Minibinder mutations against a SnoaL-like domain

The surface covered by the binder was a largely hydrophobic stretch of beta strands, bordered by charged residues and by neighbouring loops and helices, on a SnoaL-like domain-containing protein from Sordariomycetes. None of these binders was made or assayed; all structures and effects on binding are predictions.

Target sequence: MEVPYLSVQDLLDYLRAFNSRDYAAQHAFYAPDIELVIPDPEIGTLVGSAGVMKHYNVVHADAEENVIPLVVLSDRGNVFLQMESYFRYLKATNQTVHGYTVVPGDVTKISCCALYELDKGNKMKRITCFLFKQEKLGQVDVEERIRDTESRAQPDLKL

Starting minibinder, 65 residues: DDDDSFERIFKDFFKAMKKSDSPKVRKKAAAAKPKSLAEAIKVMRELADLLKEDGLDRRLLTAAV

The two are predicted to dock like this:
């Protein structure tokens, strides 16, 4: 009789925590045995809050990331998110998501979706992500691009 | 009633999967016609499993959130 559930607002709170690097608030959504599934054989499945943090420590060492939601659907123990994520690089690196080289100030946009599966306590037990597109935007005003993404989002998804 | 949003979301997802380097992923994506979020989720998981079996598909690598 108990079906796990997170509301759209609950997911938006999770994204606010993620974007602000509020790790305590972000990880409060996770089950102890959470799995972050990346369908890349070299990365695979990352397990637990420690596994998730190890991944993001690498990703965010060189870049500021902001996830902007476009669509959020919550249904019976699952949440679906379609998003555009902006990376503004702080350092030169050739270890971006797709291995291309950037310099400080470069902006990349990733169009992707994520599926969140919940446990009985309404905690995220599995996150599966799919990337559709990655765009090298160069030295653009990231705040202007974020506003553009927000203008295409479902109503009431502004973080 | 979000039928337009639902169909648009899965339209983009399936469009991406139909361009996979994996023949198994392309075939599965072309045949899939989910009629609910639950069915779409099942198809998404099956496609993820096929991508892992067939190896890296650089156009579909993910950045996790």

At the outset, the binder's first helix laid I9 against target V71, L73 and F80, and F13 and M17 against target F130. Its third helix set M44 on target F80 and F130, while R45 formed a salt bridge with target E117. In the binder's C-terminal tail, the backbone of A64 and V65 hydrogen-bonded to target Y56. Each variant was built on, and compared with, the best design so far, called the parent.

The combination of S5->R, K52->A, L61->P and A63->S was expected to enhance affinity and became the parent. In the tail, L61 had rested on target D40, whereas P61 met target V59, and S63 sat more firmly against target F87 than alanine had. Binder R58 took over the contact with target D40. Positions 5 and 52 had little or no contact before or after, which points tentatively to the tail.

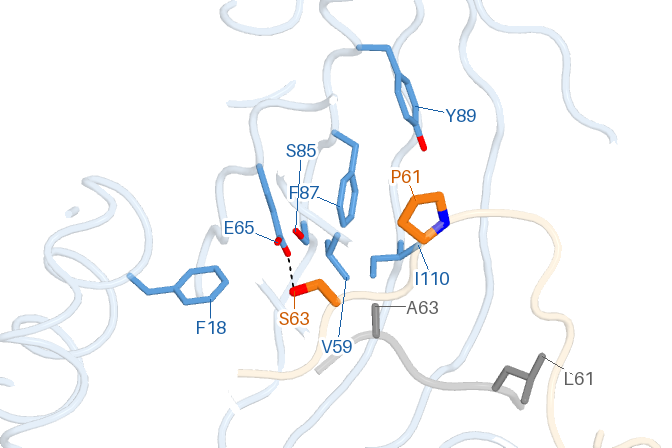
A63->S and L61->P, with old side chains in gray, new ones in orange, and target residues including V59, E65 and F87 in blue. In every panel, a dashed line is a polar contact in that particular model; some don't hold up in repeat predictions, and the text doesn't count them.

Reverting one of these, S63->A, left predicted affinity about the same, and serine was kept. Alanine loosened the contact with target F87, and binder V65 lost its hydrogen bond to target Y56, but the tail picked up target L36 and L15. The serine alone therefore seemed unlikely to explain the earlier gain.

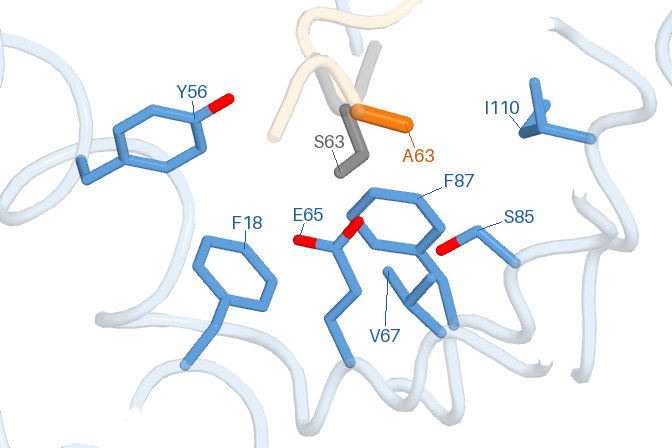
S63->A among target Y56, E65, S85 and F87.

F10->N was expected to reduce affinity and was dropped. The phenylalanine, in the first helix, had leaned on target F80, whereas asparagine found no lasting partner. A short polar side chain was probably a poor cover for this aromatic patch.

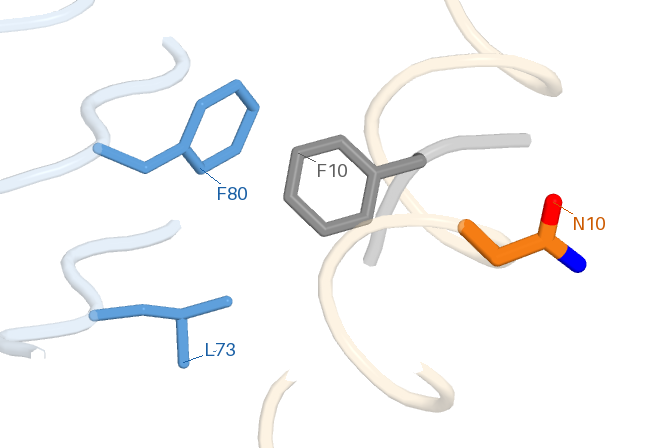
F10->N beside target L73 and F80.

Together, I41->K and L60->A were expected to enhance affinity, and both were carried forward. In the third helix, I41 had lain against target N78 and L115, while K41 only grazed target N78 and E117. Tail position 60 exchanged a faint contact with target Q134 for a closer one with target Y100. The whole binder also shifted, bringing D12 and F13 onto target F80 and D2 into a salt bridge with target R76. Neither mutation could be credited separately.

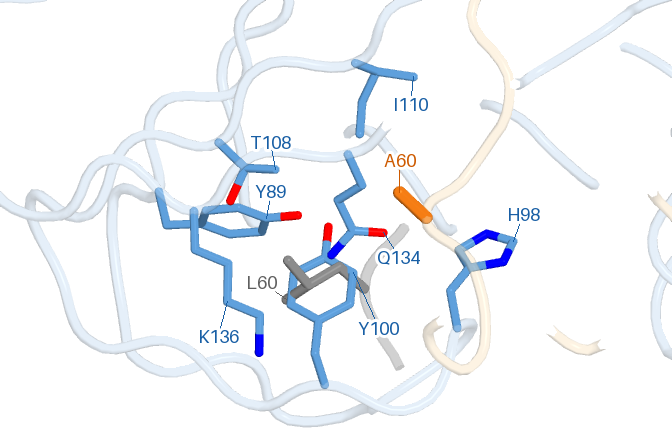
L60->A with target H98, Y100 and Q134.

With S20->T, a large reduction in affinity was expected, so the parent stood. S20, in the loop after the first helix, had nestled against target F132 and hydrogen-bonded to its backbone. The variant could not be placed reliably on the target. Threonine retains a hydroxyl, so its extra methyl group may have been too much for a tight site.

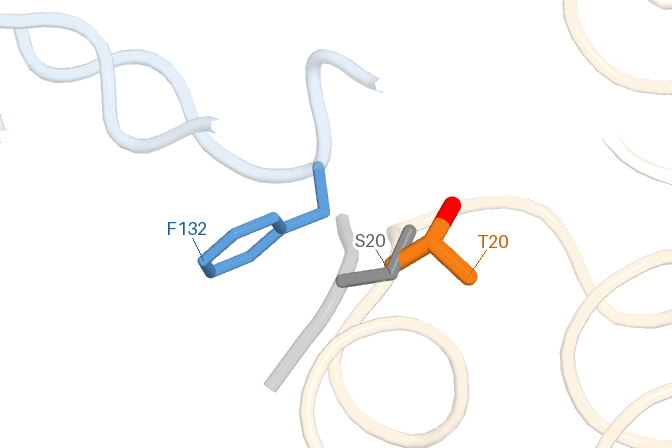
S20->T next to target F132.

The variant carrying R5->H, A16->V, A60->V and A64->V was expected to reduce affinity and was set aside. H5 added a hydrogen bond to the backbone of target S74, V16 reached target Q82 and C113, and V64 gained target Y56 and C112. However, position 60 left target Y100 for Q134, binder D2 lost its salt bridge, and binder L51 parted from target L131 and F132. These losses may have outweighed the additions.

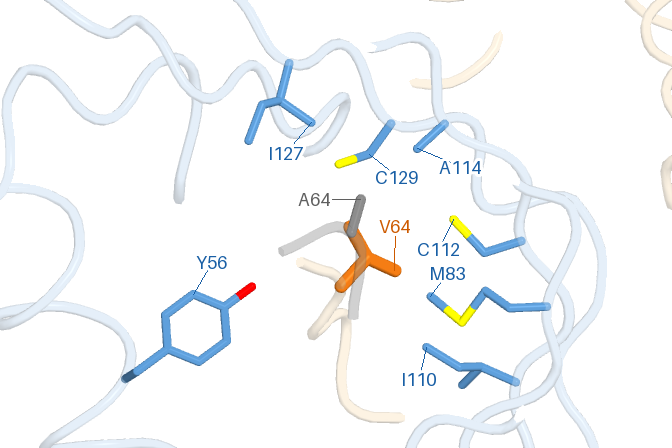
A64->V among target Y56, C112 and C129.

D3->H, K19->P, D21->G and R58->L were jointly expected to reduce affinity sharply and were discarded. No dependable complex emerged. Of the original residues, only D21 had been closely engaged, with a backbone hydrogen bond to target F132, a salt bridge to target K133 and a hydrogen bond to the backbone of target Q134. Losing that carboxylate was one plausible cause, and putting proline into the first helix was another.

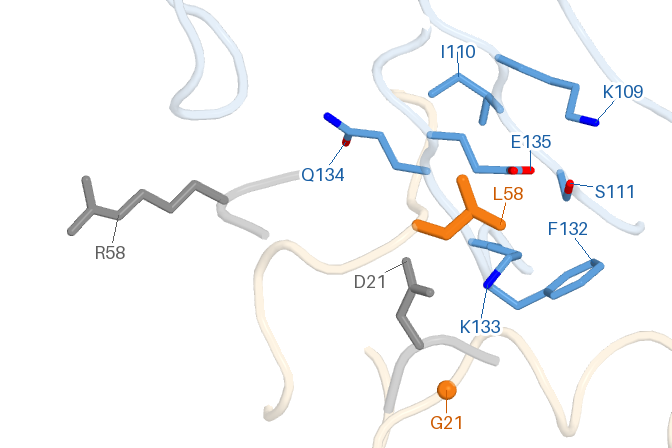
R58->L and D21->G, overlaid on the parent's pose, with target F132, K133 and Q134.

A steep fall in affinity was predicted for R8->F, F13->Y, K41->R and V65->T, and none was retained. The variant's position on the target was uncertain. In the parent, F13 had covered target F80, C113 and F130, and V65 had tucked against target Y14 and F18. Adding hydroxyls at both hydrophobic sites may have been costly, although the four effects could not be separated.

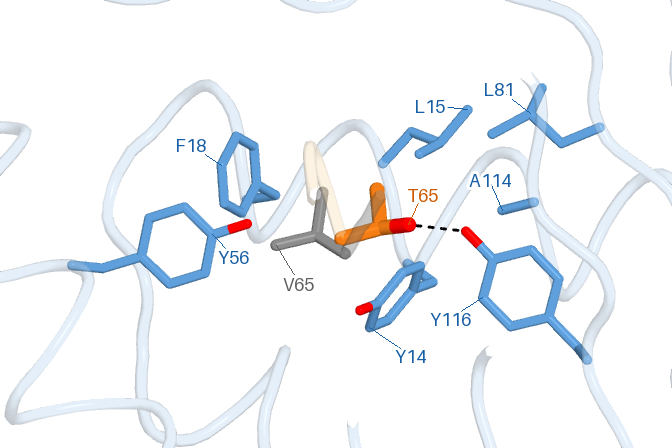
V65->T among target Y14, F18 and Y116.

L51->M, A52->W, P61->I and T62->Y were expected to reduce affinity greatly, leaving the parent in place. M51 lost target P39, but W52 spread over target P39 to P41, I61 added target V59, F87, Y89 and V97, and Y62 settled on target I38, P39 and L131, where threonine had made little contact. The broader contacts did not explain the result.

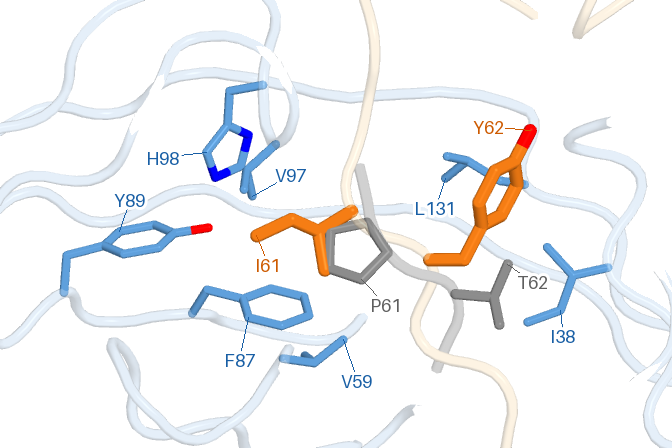
P61->I and T62->Y with target I38, F87, H98 and L131.

For S20->L, the expectation was a large loss of affinity, and serine stayed. Leucine has no hydroxyl to offer the backbone of target F132, and no trustworthy binding arrangement was found. Taken with the threonine result, this suggested that the position needed a very small side chain, perhaps with the hydrogen bond as well.

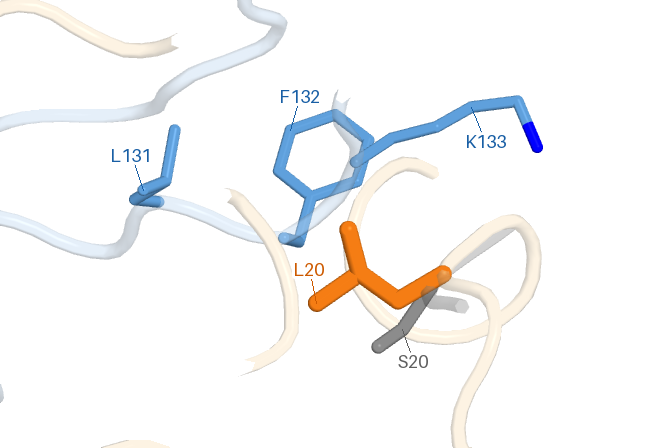
S20->L, overlaid on the parent's pose, beside target L131, F132 and K133.

F13->H was expected to reduce affinity severely and was rejected. Phenylalanine had sat among target F80, C113 and F130, whereas the histidine variant could not be positioned with any certainty. The more polar ring was probably ill suited to the hydrophobic middle of the interface.

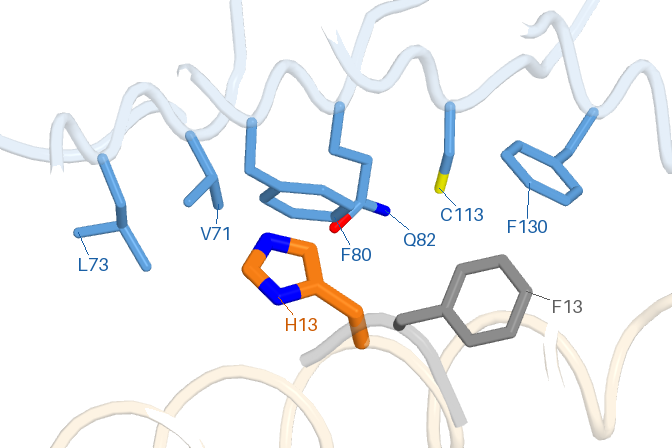
F13->H, overlaid on the parent's pose, among target F80, C113 and F130.

A40->L was expected to enhance affinity, and this variant became the parent. Alanine, in the third helix, had made no consistent contact, while leucine reached target F80. The binder shifted, with F13 moving from target F80 to F132, F6 meeting target L73, and D2 giving up its salt bridge. The longer nonpolar side chain likely filled space over the aromatic ring and let the helices reseat.

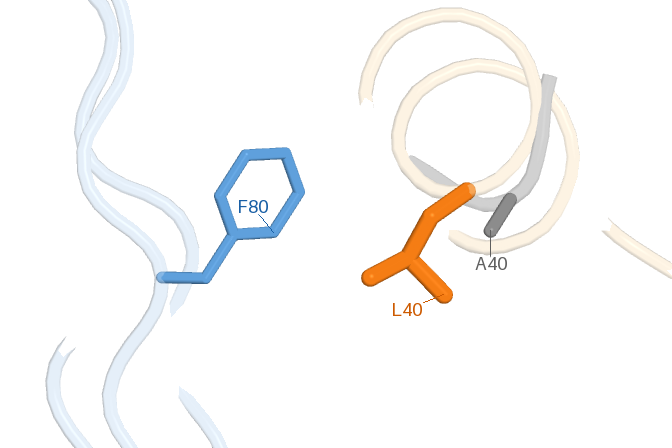
A40->L beside target F80, with the earlier binder overlaid on the new pose.

Predicted affinity dropped steeply with L47->R, which was not kept. Leucine had only brushed target F130, yet the arginine variant gave no credible complex. So light a contact hardly explained the loss; the charge may have disturbed the binder's own core or the nonpolar interface beside it.

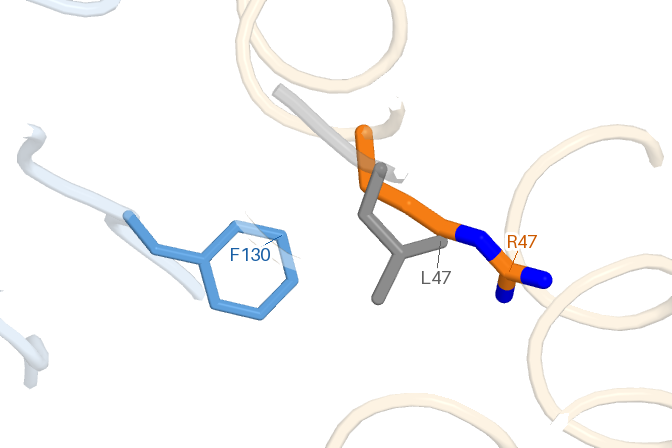
L47->R near target F130.

K41->R on its own was expected to reduce affinity, so lysine remained. In this parent, K41 lay along target N78, F80 and L115, with a salt bridge to target E117 and a hydrogen bond to target N78. Arginine preserved the salt bridge but lost target N78, suggesting that the fit of the side chain mattered beyond its charge.

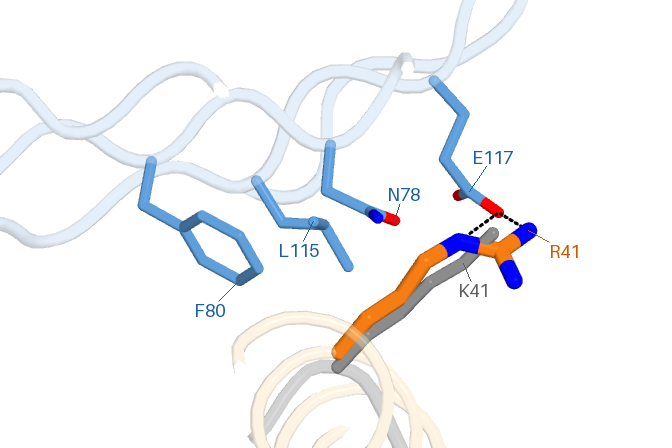
K41->R among target N78, F80, L115 and E117.

Pairing M44->V with S63->Y was expected to reduce affinity greatly, and the parent was unchanged. V44 still touched target F80 and F130 and added target L115, while Y63 traded serine's hydrogen bond to target E65 for glancing contacts. Valine is shorter than methionine and less favorable in a helix, and tyrosine may have been too bulky, so either could have been responsible.

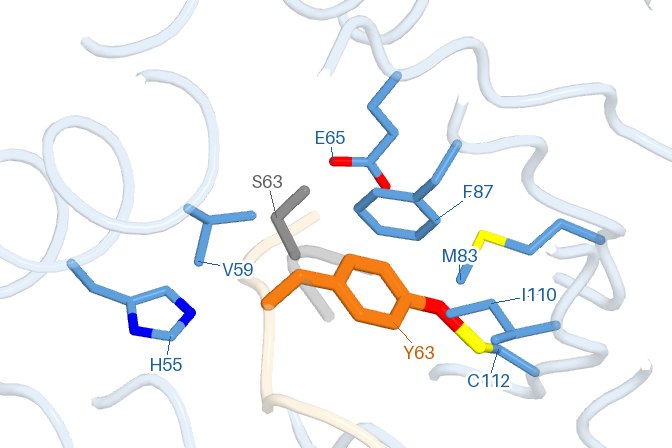
S63->Y among target H55, E65, F87 and I110.

An enhancement of affinity was expected from D57->F, which was carried forward. The aspartate, in the tail, had had no stable partner on the target. Phenylalanine lay across target L131, F132 and K133, while binder D12 lost its contact with target F132. Burying more nonpolar surface along this strand was the likely benefit.

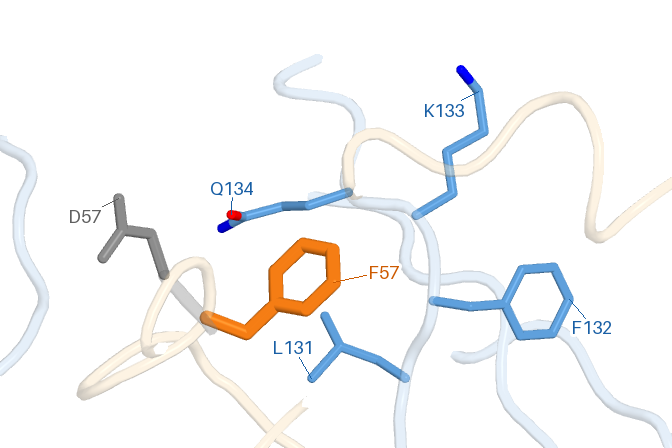
D57->F alongside target L131, F132 and K133.

The set A16->F, M44->V, L51->V and R59->N was expected to reduce affinity heavily and was abandoned. F16 added target K133, and N59 added a backbone hydrogen bond to target H98. In the third helix, though, position 44 lost target A114 and L115, and position 51 lost target P39. Both variants containing M44->V thus fared badly, which cast suspicion on that mutation without isolating it.

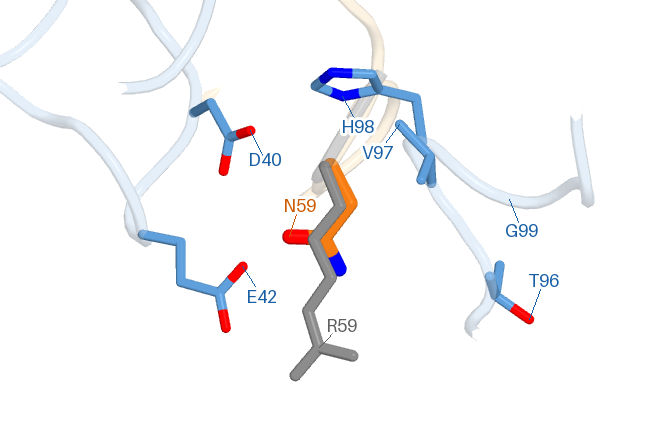
R59->N with target D40, E42 and H98.

F13->L with R59->G was expected to leave affinity essentially unchanged, and the parent was retained. L13 kept target F80 and Q82 but lost target C113 and F132. G59 gave up target H98 while preserving the backbone hydrogen bond to target D40, and binder R58 gained target P41. Unless the two effects cancelled, position 13 seemed to need hydrophobicity more than a ring, and position 59 to work mainly through its backbone.

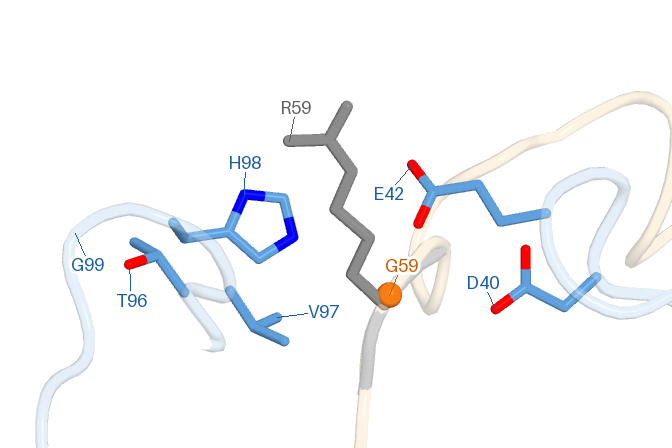
R59->G with target D40, E42 and H98.

The best design overall was the variant that introduced D57->F, which also carried S5->R, A40->L, I41->K, K52->A, L60->A, L61->P and A63->S. Its complex was modelled with confidence, and its predicted affinity was far above that of the starting binder.

Final sequence: DDDDRFERIFKDFFKAMKKSDSPKVRKKAAAAKPKSLAELKKVMRELADLLAEDGLFRRAPTSAV

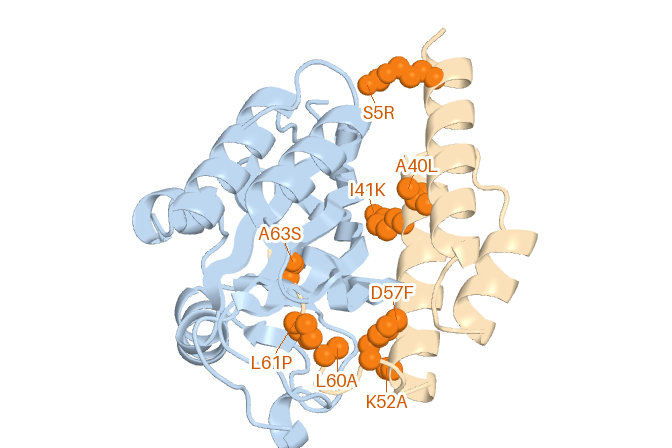
The whole final complex, with the target in pale blue, the binder in pale orange and side chains that differ from the start as orange spheres.

The predictions favored a continuous nonpolar face over target L73, F80, C113, F130 and F132. Binder F6, I9, F10, F13 and M17 supplied it from the first helix, and L40, M44, L47 and L51 from the third. The gains traceable to single mutations came from placing hydrophobic side chains at previously idle positions: leucine at 40, over target F80, and phenylalanine at 57, along target L131 to K133.

Around that face, the preferred designs had closely fitted polar contacts. These came from a small serine at binder position 20 and an aspartate at 21 against the backbone of target F132 to Q134, and from a lysine at 41 reaching both target N78 and E117. The tail added backbone hydrogen bonds and set the nonpolar V65 against target Y14 and F18. The predictions argued against polar or charged replacements at binder positions 10, 13 and 47, anything larger than serine at 20, and arginine at 41. Less certainly, because the mutations came in groups, they also disfavored shortening M44, removing D21 and crowding positions 61 to 63 with bulky side chains, even where this added contacts.